# Fitting a minibinder to an anti-sigma-B factor antagonist

A surface that mixes exposed leucines with arginines and aspartates poses a double problem: a binder has to cover the greasy side chains while leaving the charges with water or a partner. This was the problem at a largely helical site on an anti-sigma-B factor antagonist from Planctomycetota.

Target sequence: MQITTEIFGNVLVAHTPDELTDDTSGDFVTALSEAINEQHYQVVLQMDRSDLLDSAGLTALLDLQDLTREHGGNLKISGLEEPGKKILEMTRLDQRIDLFDSVIEAVSSFQ

Starting 91-residue minibinder: SPNFSPEEKRRRLLEIARRLRAAMERHGVRSALIDRLVAAFERAVEAGDFDGAHRAWLRIGIELLEYAIRKNPGAFEVLERFADEGDEVLN

Backbone model:
């Protein structure tokens, strides 16, 4: 899977696929984990195009956050809209992953 | 948590797990996956691994929501009732 990424200082911004589900999350986790293991420990997931999020997708977010924390970094989410935002709130995933309205706010939170 | 010693966390979290299992039974939530996650939560709590316990707790919530959507909305009652209880102790 090819992932669209940008670098802002020491922050990697990665764009999630349109759907983060059982069908897509494995490849996404693999690709992003490679970047994290290659010293990109401050990560923003831009999720403005993601419109479907199932249990495999949510587990992927949790696993990626735990991987970044193992390296002393952090994973943050920007641009997530409804119903995805409510899903993270209902499962309390928002208590382990910080949510921001914009990529700029998320990137700035690292500084 | 700002208010709990590790021993208090352990006692409270294990009691929450017991009540969660009872609520799952009452609401007809029957899932081998969720049972394994609750067991993993209990093992993390007993080991004093509260970060690992928080991770397991969040996975339980994720799977309860999926179960509610696909099989039995009663799992949503379990999720709503217990999510804050665990979170208040673990955070």
């Amino acid at each position: 899977m090819q992932i669209t990424t940008e670098i802002f200082g020491n922050v990697l911004v990665a764009h999630t696929p349109d759907e983060l589900t059982d069908d897509t999350s494995g490849d996404f986790v693999t690709a992003l984990s490679e970047a994290i293991n290659e010293q990109h420990y401050q990560v923003v997931l831009q999720m403005d195009r993601s419109d479907l999020l199932d249990s495999a997708g949510l587990t992927a977010l949790l696993d990626l956050q735990d991987l970044t924390r193992e390296h002393g970094g952090n994973l943050k989410i920007s641009g997530l809209e409804e119903p995805g935002k409510k899903i993270l709130e209902m499962t309390r995933l928002d208590q382990r992953i910080d949510l921001f309205d914009s990529v700029i706010e998320a990137v700035s939170s690292f500084q | 948590s700002p208010n709990f010693s590790p021993e208090e966390k352990r006692r409270r979290l294990l009691e929450i797990a017991r009540r969660l299992r009872a609520a799952m039974e009452r609401h007809g939530v029957r899932s081998a996956l969720i049972d394994r996650l609750v067991a993993a939560f209990e093992r993390a709590v007993e080991a004093g691994d509260f970060d690992g316990a928080h991770r397991a707790w969040l996975r339980i919530g994720i799977e309860l929501l999926e179960y509610a959507i696909r099989k039995n909305p009663g799992a949503f009652e379990v999720l709503e009732r217990f999510a804050d209880e665990g979170d208040e102790v673990l955070n």

All structures were computed, and every effect came from comparing predicted interfaces, not from measurement. Each mutant carried three changes to the running best, so no single change was isolated. Changed residues belong to the binder, and the partners they touched belong to the target.

## Helices 3 and 4 of the binder

Mutant 1 combined Asp51Ala, Glu63Gly and Glu66Tyr. Asp51 had formed salt bridges with target Arg69 and Arg96, Glu63 had grazed Ser55 and Thr59, and Glu66 had rested against Ser55. The predicted consequence was much weaker binding. No reliable complex emerged, though removing both bridges while putting glycine in a helix may have contributed.

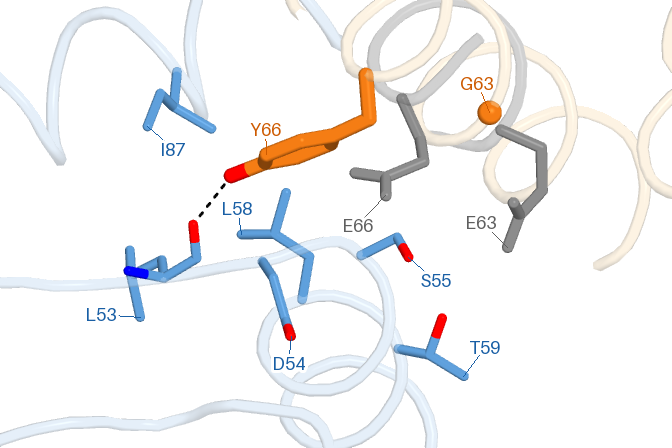
Glu66Tyr and Glu63Gly near target Ser55 and Thr59, with old side chains gray, new ones orange and target residues blue. The close-ups each come from a single predicted structure, whose polar contacts are dashed; the discussion ignores those that don't recur across predictions.

Mutant 2 carried Leu58Met, Glu63Gln and Ala83Ile. Binder Leu58 had nestled among target Leu62, Arg92, Leu93 and Arg96, Glu63 had been peripheral, and Ala83 had met Arg92. This mutant was predicted to bind far more loosely. Gln63 and Ile83 kept their partners, but Met58 lost Arg92, suggesting that unbranched methionine fitted less well than leucine.

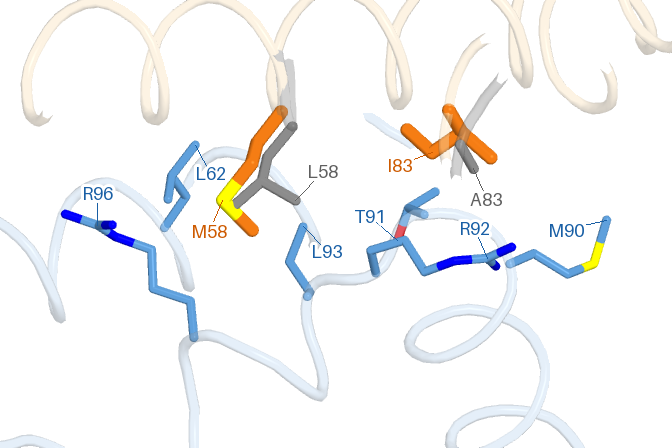
Leu58Met and Ala83Ile beside target Leu62, Arg92 and Leu93.

Mutant 3 made Leu58Ala and Ala83Tyr at two of those positions, plus Phe76Pro, replacing a ring that had touched target Met90. Relative to the running best, its modelled binding was severely impaired. Its placement was uncertain; alanine probably left a cavity, and proline may have distorted helix 4.

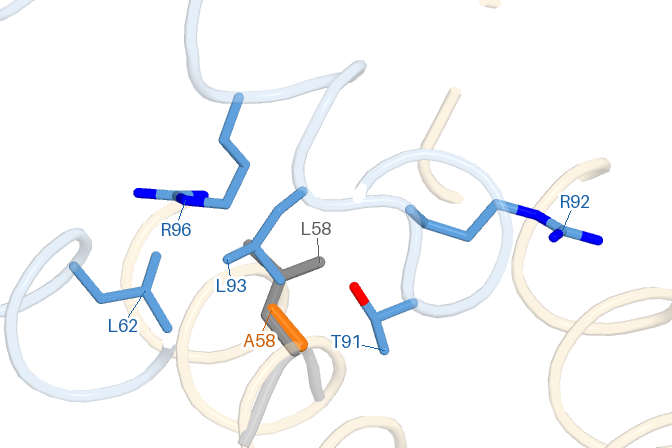
Leu58Ala among target Leu62, Leu93 and Arg96.

Mutant 4 joined the peripheral Glu63Leu to Leu65His and Ala83Asp, whose old side chains had met target Thr91 and Arg92 respectively. Introducing them sharply lowered predicted affinity. Asp83 still met Arg92, but Leu63 had no lasting partner and His65 only brushed Met90. Losing the cover over Thr91 was a plausible cost.

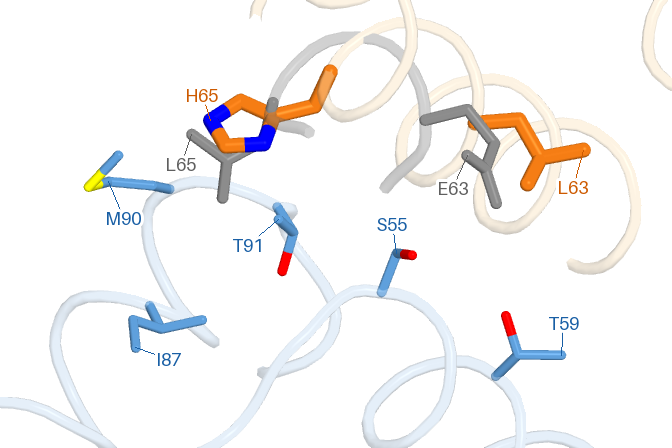
Leu65His and Glu63Leu near target Ser55, Met90 and Thr91.

Mutant 5 combined Arg59Phe, Glu63Gln and Asn91Gln. Arg59 had lain against target Thr59 and Leu62, Glu63 had skimmed the surface, and Asn91 had hydrogen-bonded to Gln95. Modelling suggested that the binder lost affinity. Phe59 kept both partners, but Gln91 lost the hydrogen bond and binder Arg55 left target Leu62. The ring apparently added nothing in return.

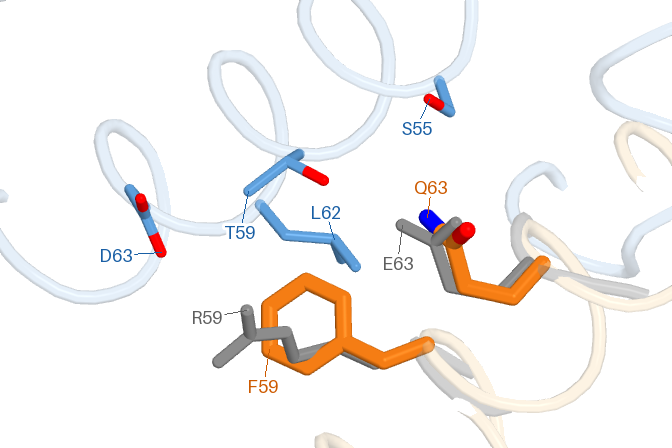
Arg59Phe and Glu63Gln beside target Ser55, Thr59 and Leu62.

Mutant 6 carried Ile62Tyr, Asp84Tyr and Asp87Asn. Ile62 had sat among target Ser55, Leu58, Thr91 and Leu93, Asp84 had paired with Arg92, and Asp87 had touched Gln95. The computed result was a steep decline in binding. No dependable pose was found, perhaps because tyrosine was too large for the isoleucine's space.

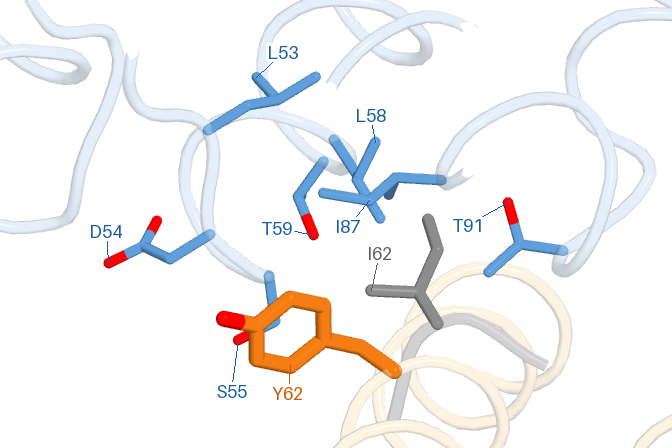
Ile62Tyr among target Ser55, Leu58 and Thr91.

## The leucine patch and its polar rim

Mutant 7 made Arg55Gln, Leu65Arg and Phe76Trp. Arg55 had touched target Leu62 and paired with Asp66, while Leu65 had met Thr91 and Phe76 had met Met90. It was predicted to bind much like the running best. Gln55 hydrogen-bonded to Asp66, Arg65 lay along Ile87 and Thr91, and Trp76 kept Met90. Binder Arg59 gained salt bridges to target Asp63 and Asp66, possibly offsetting the lost one.

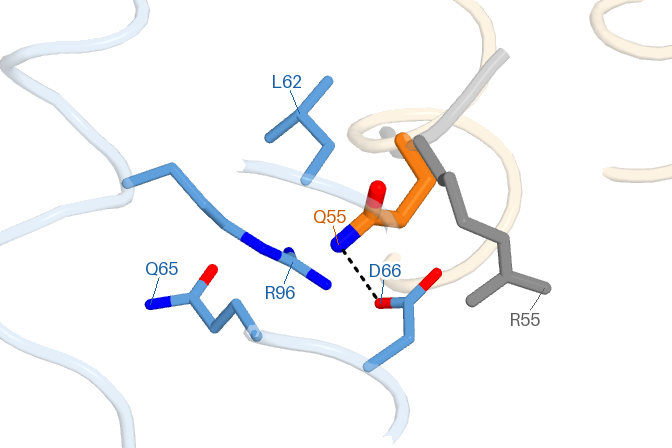
Arg55Gln near target Leu62, Asp66 and Arg96.

Mutant 8 combined Phe76Leu, Ala83Ile and Asn91Ser, at positions that had touched target Met90, Arg92 and Gln95 respectively. Carrying these, the binder was essentially unchanged in predicted binding. Ile83 kept Arg92, Leu76 scarcely reached Met90, and Ser91 had no stable partner, suggesting that those last two contacts were dispensable.

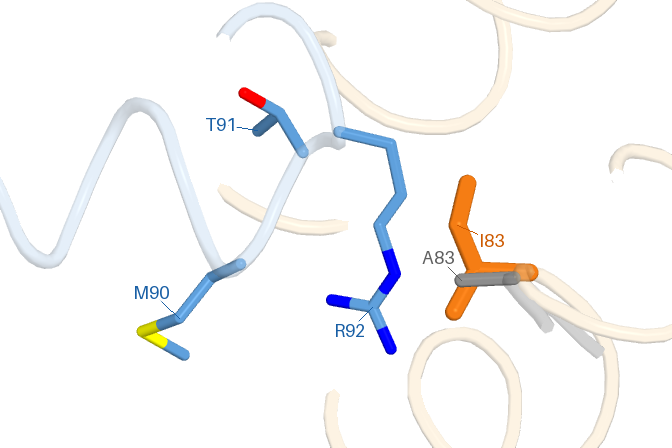
Ala83Ile beside target Met90, Thr91 and Arg92.

Mutant 9 made Leu58Phe and Ile62Met, both facing the target's leucines, and Asp87Ile, where aspartate had touched Gln95. These changes greatly lowered computed affinity. Phe58 gained Thr91 but lost Arg92 and Arg96, Met62 traded Leu93 for Asp54 and Ile87, and Ile87 moved to Arg92. Binder Asp51 lost both salt bridges. The reshaped side chains may have shifted how the helix sat.

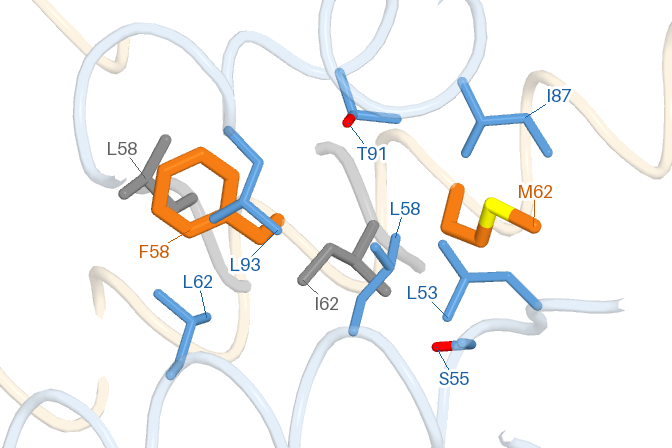
Ile62Met and Leu58Phe against target Leu58, Leu62, Thr91 and Leu93.

Mutant 10 carried Asp51Glu, Asp87His and Asn91His. Asp51 had bridged target Arg69 and Arg96, and the other two had contacted Gln95. Modelling suggested that affinity was retained. Glu51 kept both bridges despite approaching the like-charged Asp66, and His87 hydrogen-bonded to Gln95, perhaps replacing the bond that His91 no longer made.

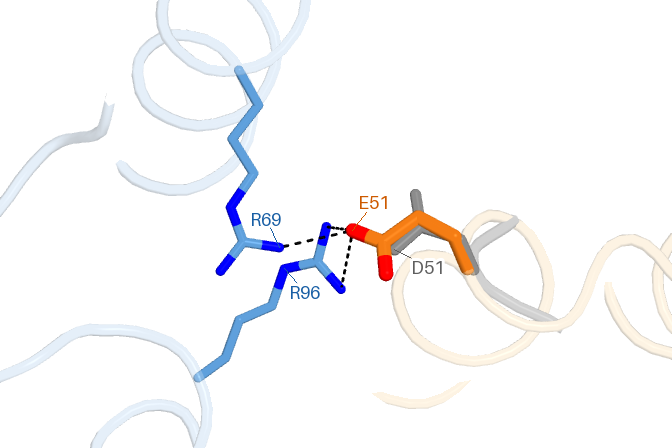
Asp51Glu beside target Arg69 and Arg96.

## Along the face of helix 3

Mutant 11, still built on the starting design, combined Ala23Gly, Arg55His and Glu66Phe. Ala23 had lacked a steady partner, Arg55 had engaged target Leu62 and Asp66, and Glu66 had met Ser55. The predicted consequence was improved binding, and this became the running best. Gly23 remained uninvolved, His55 kept Leu62 and hydrogen-bonded to Asp66, and Phe66 spread over target Asp54, Ser55 and Leu58. Replacing a carboxylate with a ring plausibly suited this acidic, partly greasy corner.

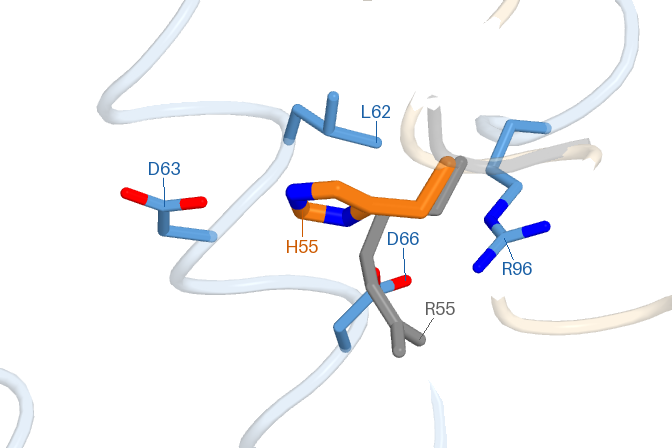
Arg55His beside target Leu62 and Asp66.

Mutant 12 added His54Trp, Arg59Ile and Asn91Tyr to that design. His54 had hydrogen-bonded to target Arg96, Arg59 had touched Thr59, and Asn91 had touched Gln95. It was expected to bind much more loosely. Trp54 lay against Gln95 and Arg96 without the hydrogen bond, while Ile59 and Tyr91 made only glancing contacts. Binder Leu58 lost target Leu93, hinting that the central packing had been disturbed.

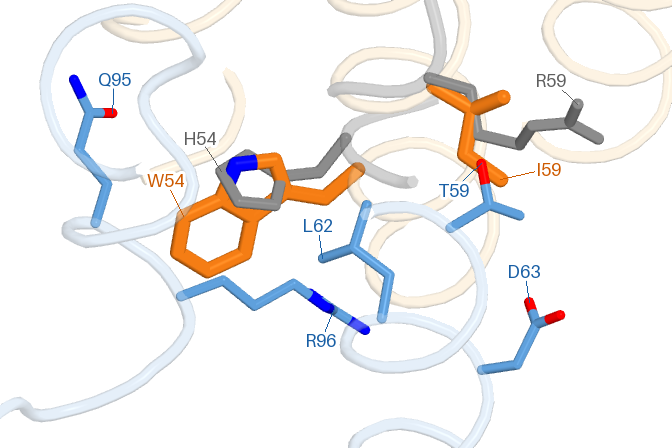
His54Trp and Arg59Ile near target Thr59, Gln95 and Arg96.

Mutant 13 made Leu58Met, Arg59Glu and Phe76Tyr, where the old residues had met the target's leucine patch, Thr59 and Met90 respectively. Against the running best, its computed binding was heavily impaired. Tyr76 kept Met90, but Met58 again lost Arg92, and Glu59 only grazed Thr59 and Leu62. Glutamate was probably a poor neighbour for target Asp63 and Asp66.

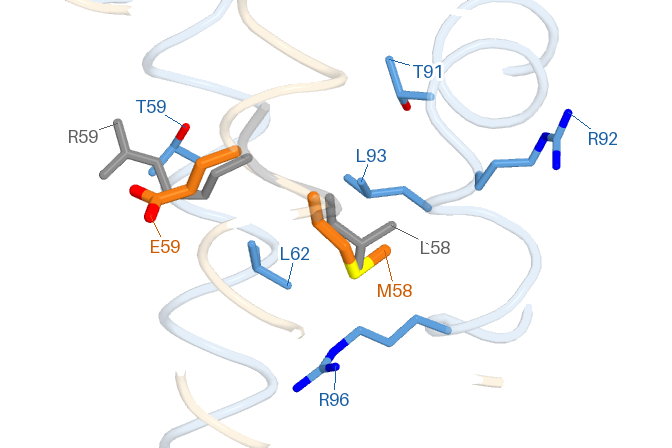
Leu58Met and Arg59Glu near target Thr59, Leu62 and Arg92.

Mutant 14 combined His55Leu, Arg59Glu and Asp87Gln. His55 had engaged target Leu62 and Asp66, Arg59 had met Thr59, and Asp87 had brushed Arg92 and Gln95. Introducing these cut predicted affinity sharply. The complex could not be placed reliably, but losing a hydrogen-bond donor and adding negative charge near the target's aspartates were plausible causes.

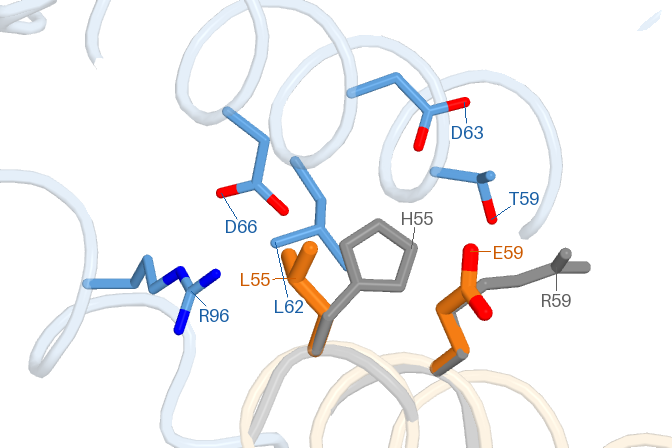
His55Leu and Arg59Glu, laid onto the earlier design's pose, near target Asp63 and Asp66.

Mutant 15 carried Asp51Trp, Ile62Met and Glu63Leu. Asp51 had paired with target Arg69 and Arg96, Ile62 had contacted target Ser55, Leu58 and Thr91, and Glu63 had remained marginal. Modelling indicated a large loss of affinity. With no trustworthy pose, contacts could not explain it, although methionine may again have been a poor substitute for isoleucine.

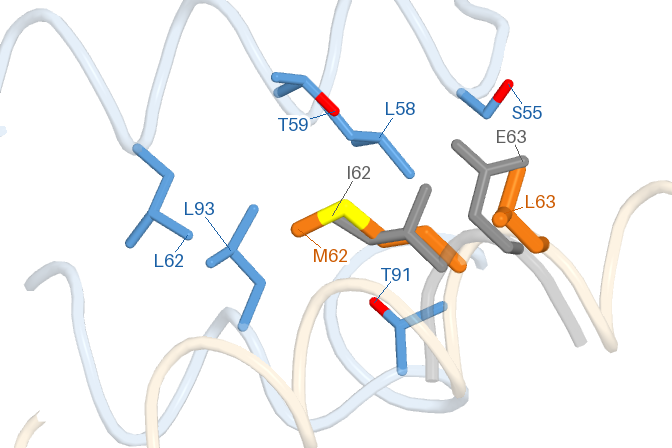
Ile62Met and Glu63Leu near target Ser55, Leu58 and Thr91.

## Around target Arg92 and Gln95

Mutant 16 made His54Arg, Trp57Arg and Asp84Arg. His54 had hydrogen-bonded to target Arg96, Trp57 had leaned on Arg92, and Asp84 had formed a salt bridge with Arg92. The predicted result was stronger binding, making this the running best. Arg54 had no steady partner and Arg84 hardly reached Arg92, but Arg57 lay against Arg92 and hydrogen-bonded to Gln95. Binder Phe66, Leu79 and Asp87 gained packing against target Leu53, Met90 and Arg92 respectively. Together these gains may have outweighed the repulsion between arginines.

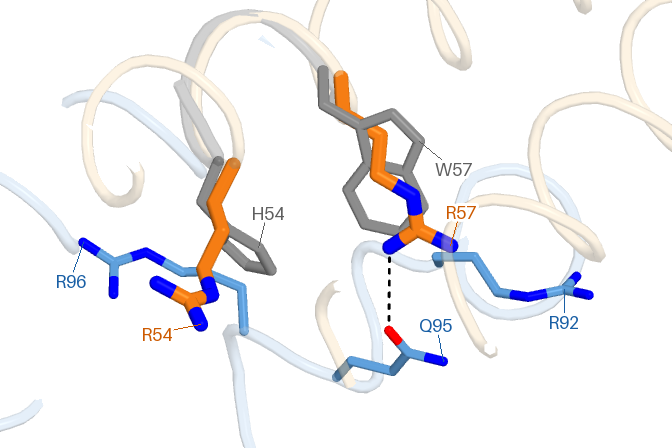
Trp57Arg and His54Arg beside target Arg92, Gln95 and Arg96.

Mutant 17 combined Arg57Glu, Leu58Asp and Ile62Val. Arg57 had engaged target Arg92 and Gln95, while binder Leu58 and Ile62 had covered the leucine patch. It was predicted to bind far more loosely, and the running best stood. No convincing complex formed; burying aspartate among leucines was the likeliest penalty.

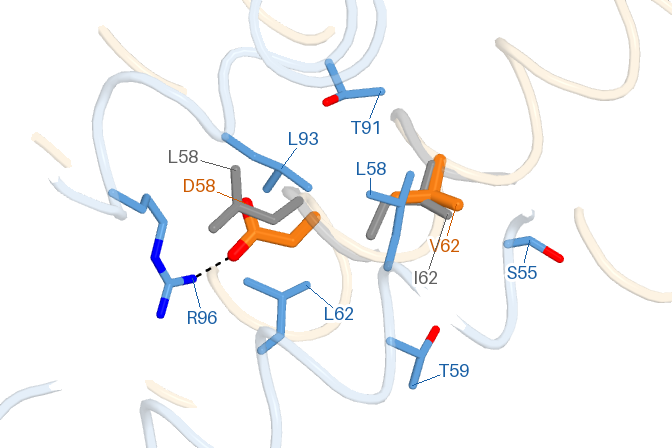
Leu58Asp and Ile62Val against target Leu58, Leu62 and Leu93.

## The whole interface

The best design overall was mutant 16, carrying Ala23Gly, His54Arg, Arg55His, Trp57Arg, Glu66Phe and Asp84Arg. Its interface was confidently modelled, and its predicted binding was far better than that of the start.

Final sequence: SPNFSPEEKRRRLLEIARRLRAGMERHGVRSALIDRLVAAFERAVEAGDFDGARHARLRIGIELLFYAIRKNPGAFEVLERFAREGDEVLN

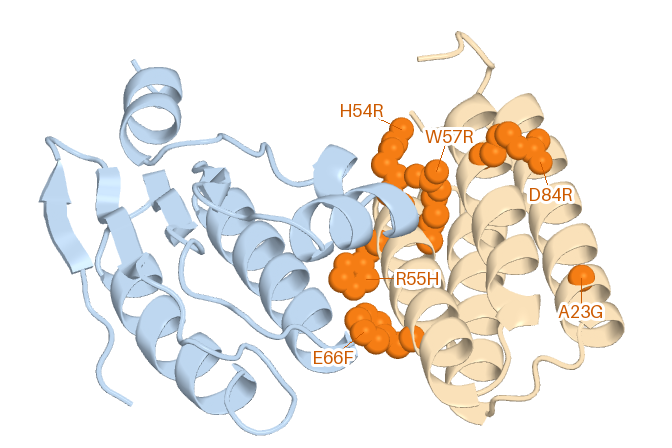
The final complex, with the target pale blue, the binder pale orange and side chains that differ from the start as orange spheres.

The predictions favored a hydrophobic stripe on binder helix 3: Leu58 against target Leu62 and Leu93, Ile62 against target Leu58 and Thr91, and Phe66 over target Leu53 to Ser55. Beside it, they favored a long side chain at binder position 65 to cover target Thr91, a hydrogen-bond donor at 55 for target Asp66, and arginines at 57 and 59 to reach target Gln95 and Thr59. Helix 4 added packing against target Met90 and Arg92 and tolerated several substitutions.

Every mutant that replaced binder Leu58 or Ile62 fared far worse in prediction, and every replacement of Arg59 accompanied a loss, although always alongside other changes. The predictions therefore favored keeping those two branched aliphatic residues, avoiding negative charge at binder positions 58 and 59, and valuing close packing above any single salt bridge at the rim.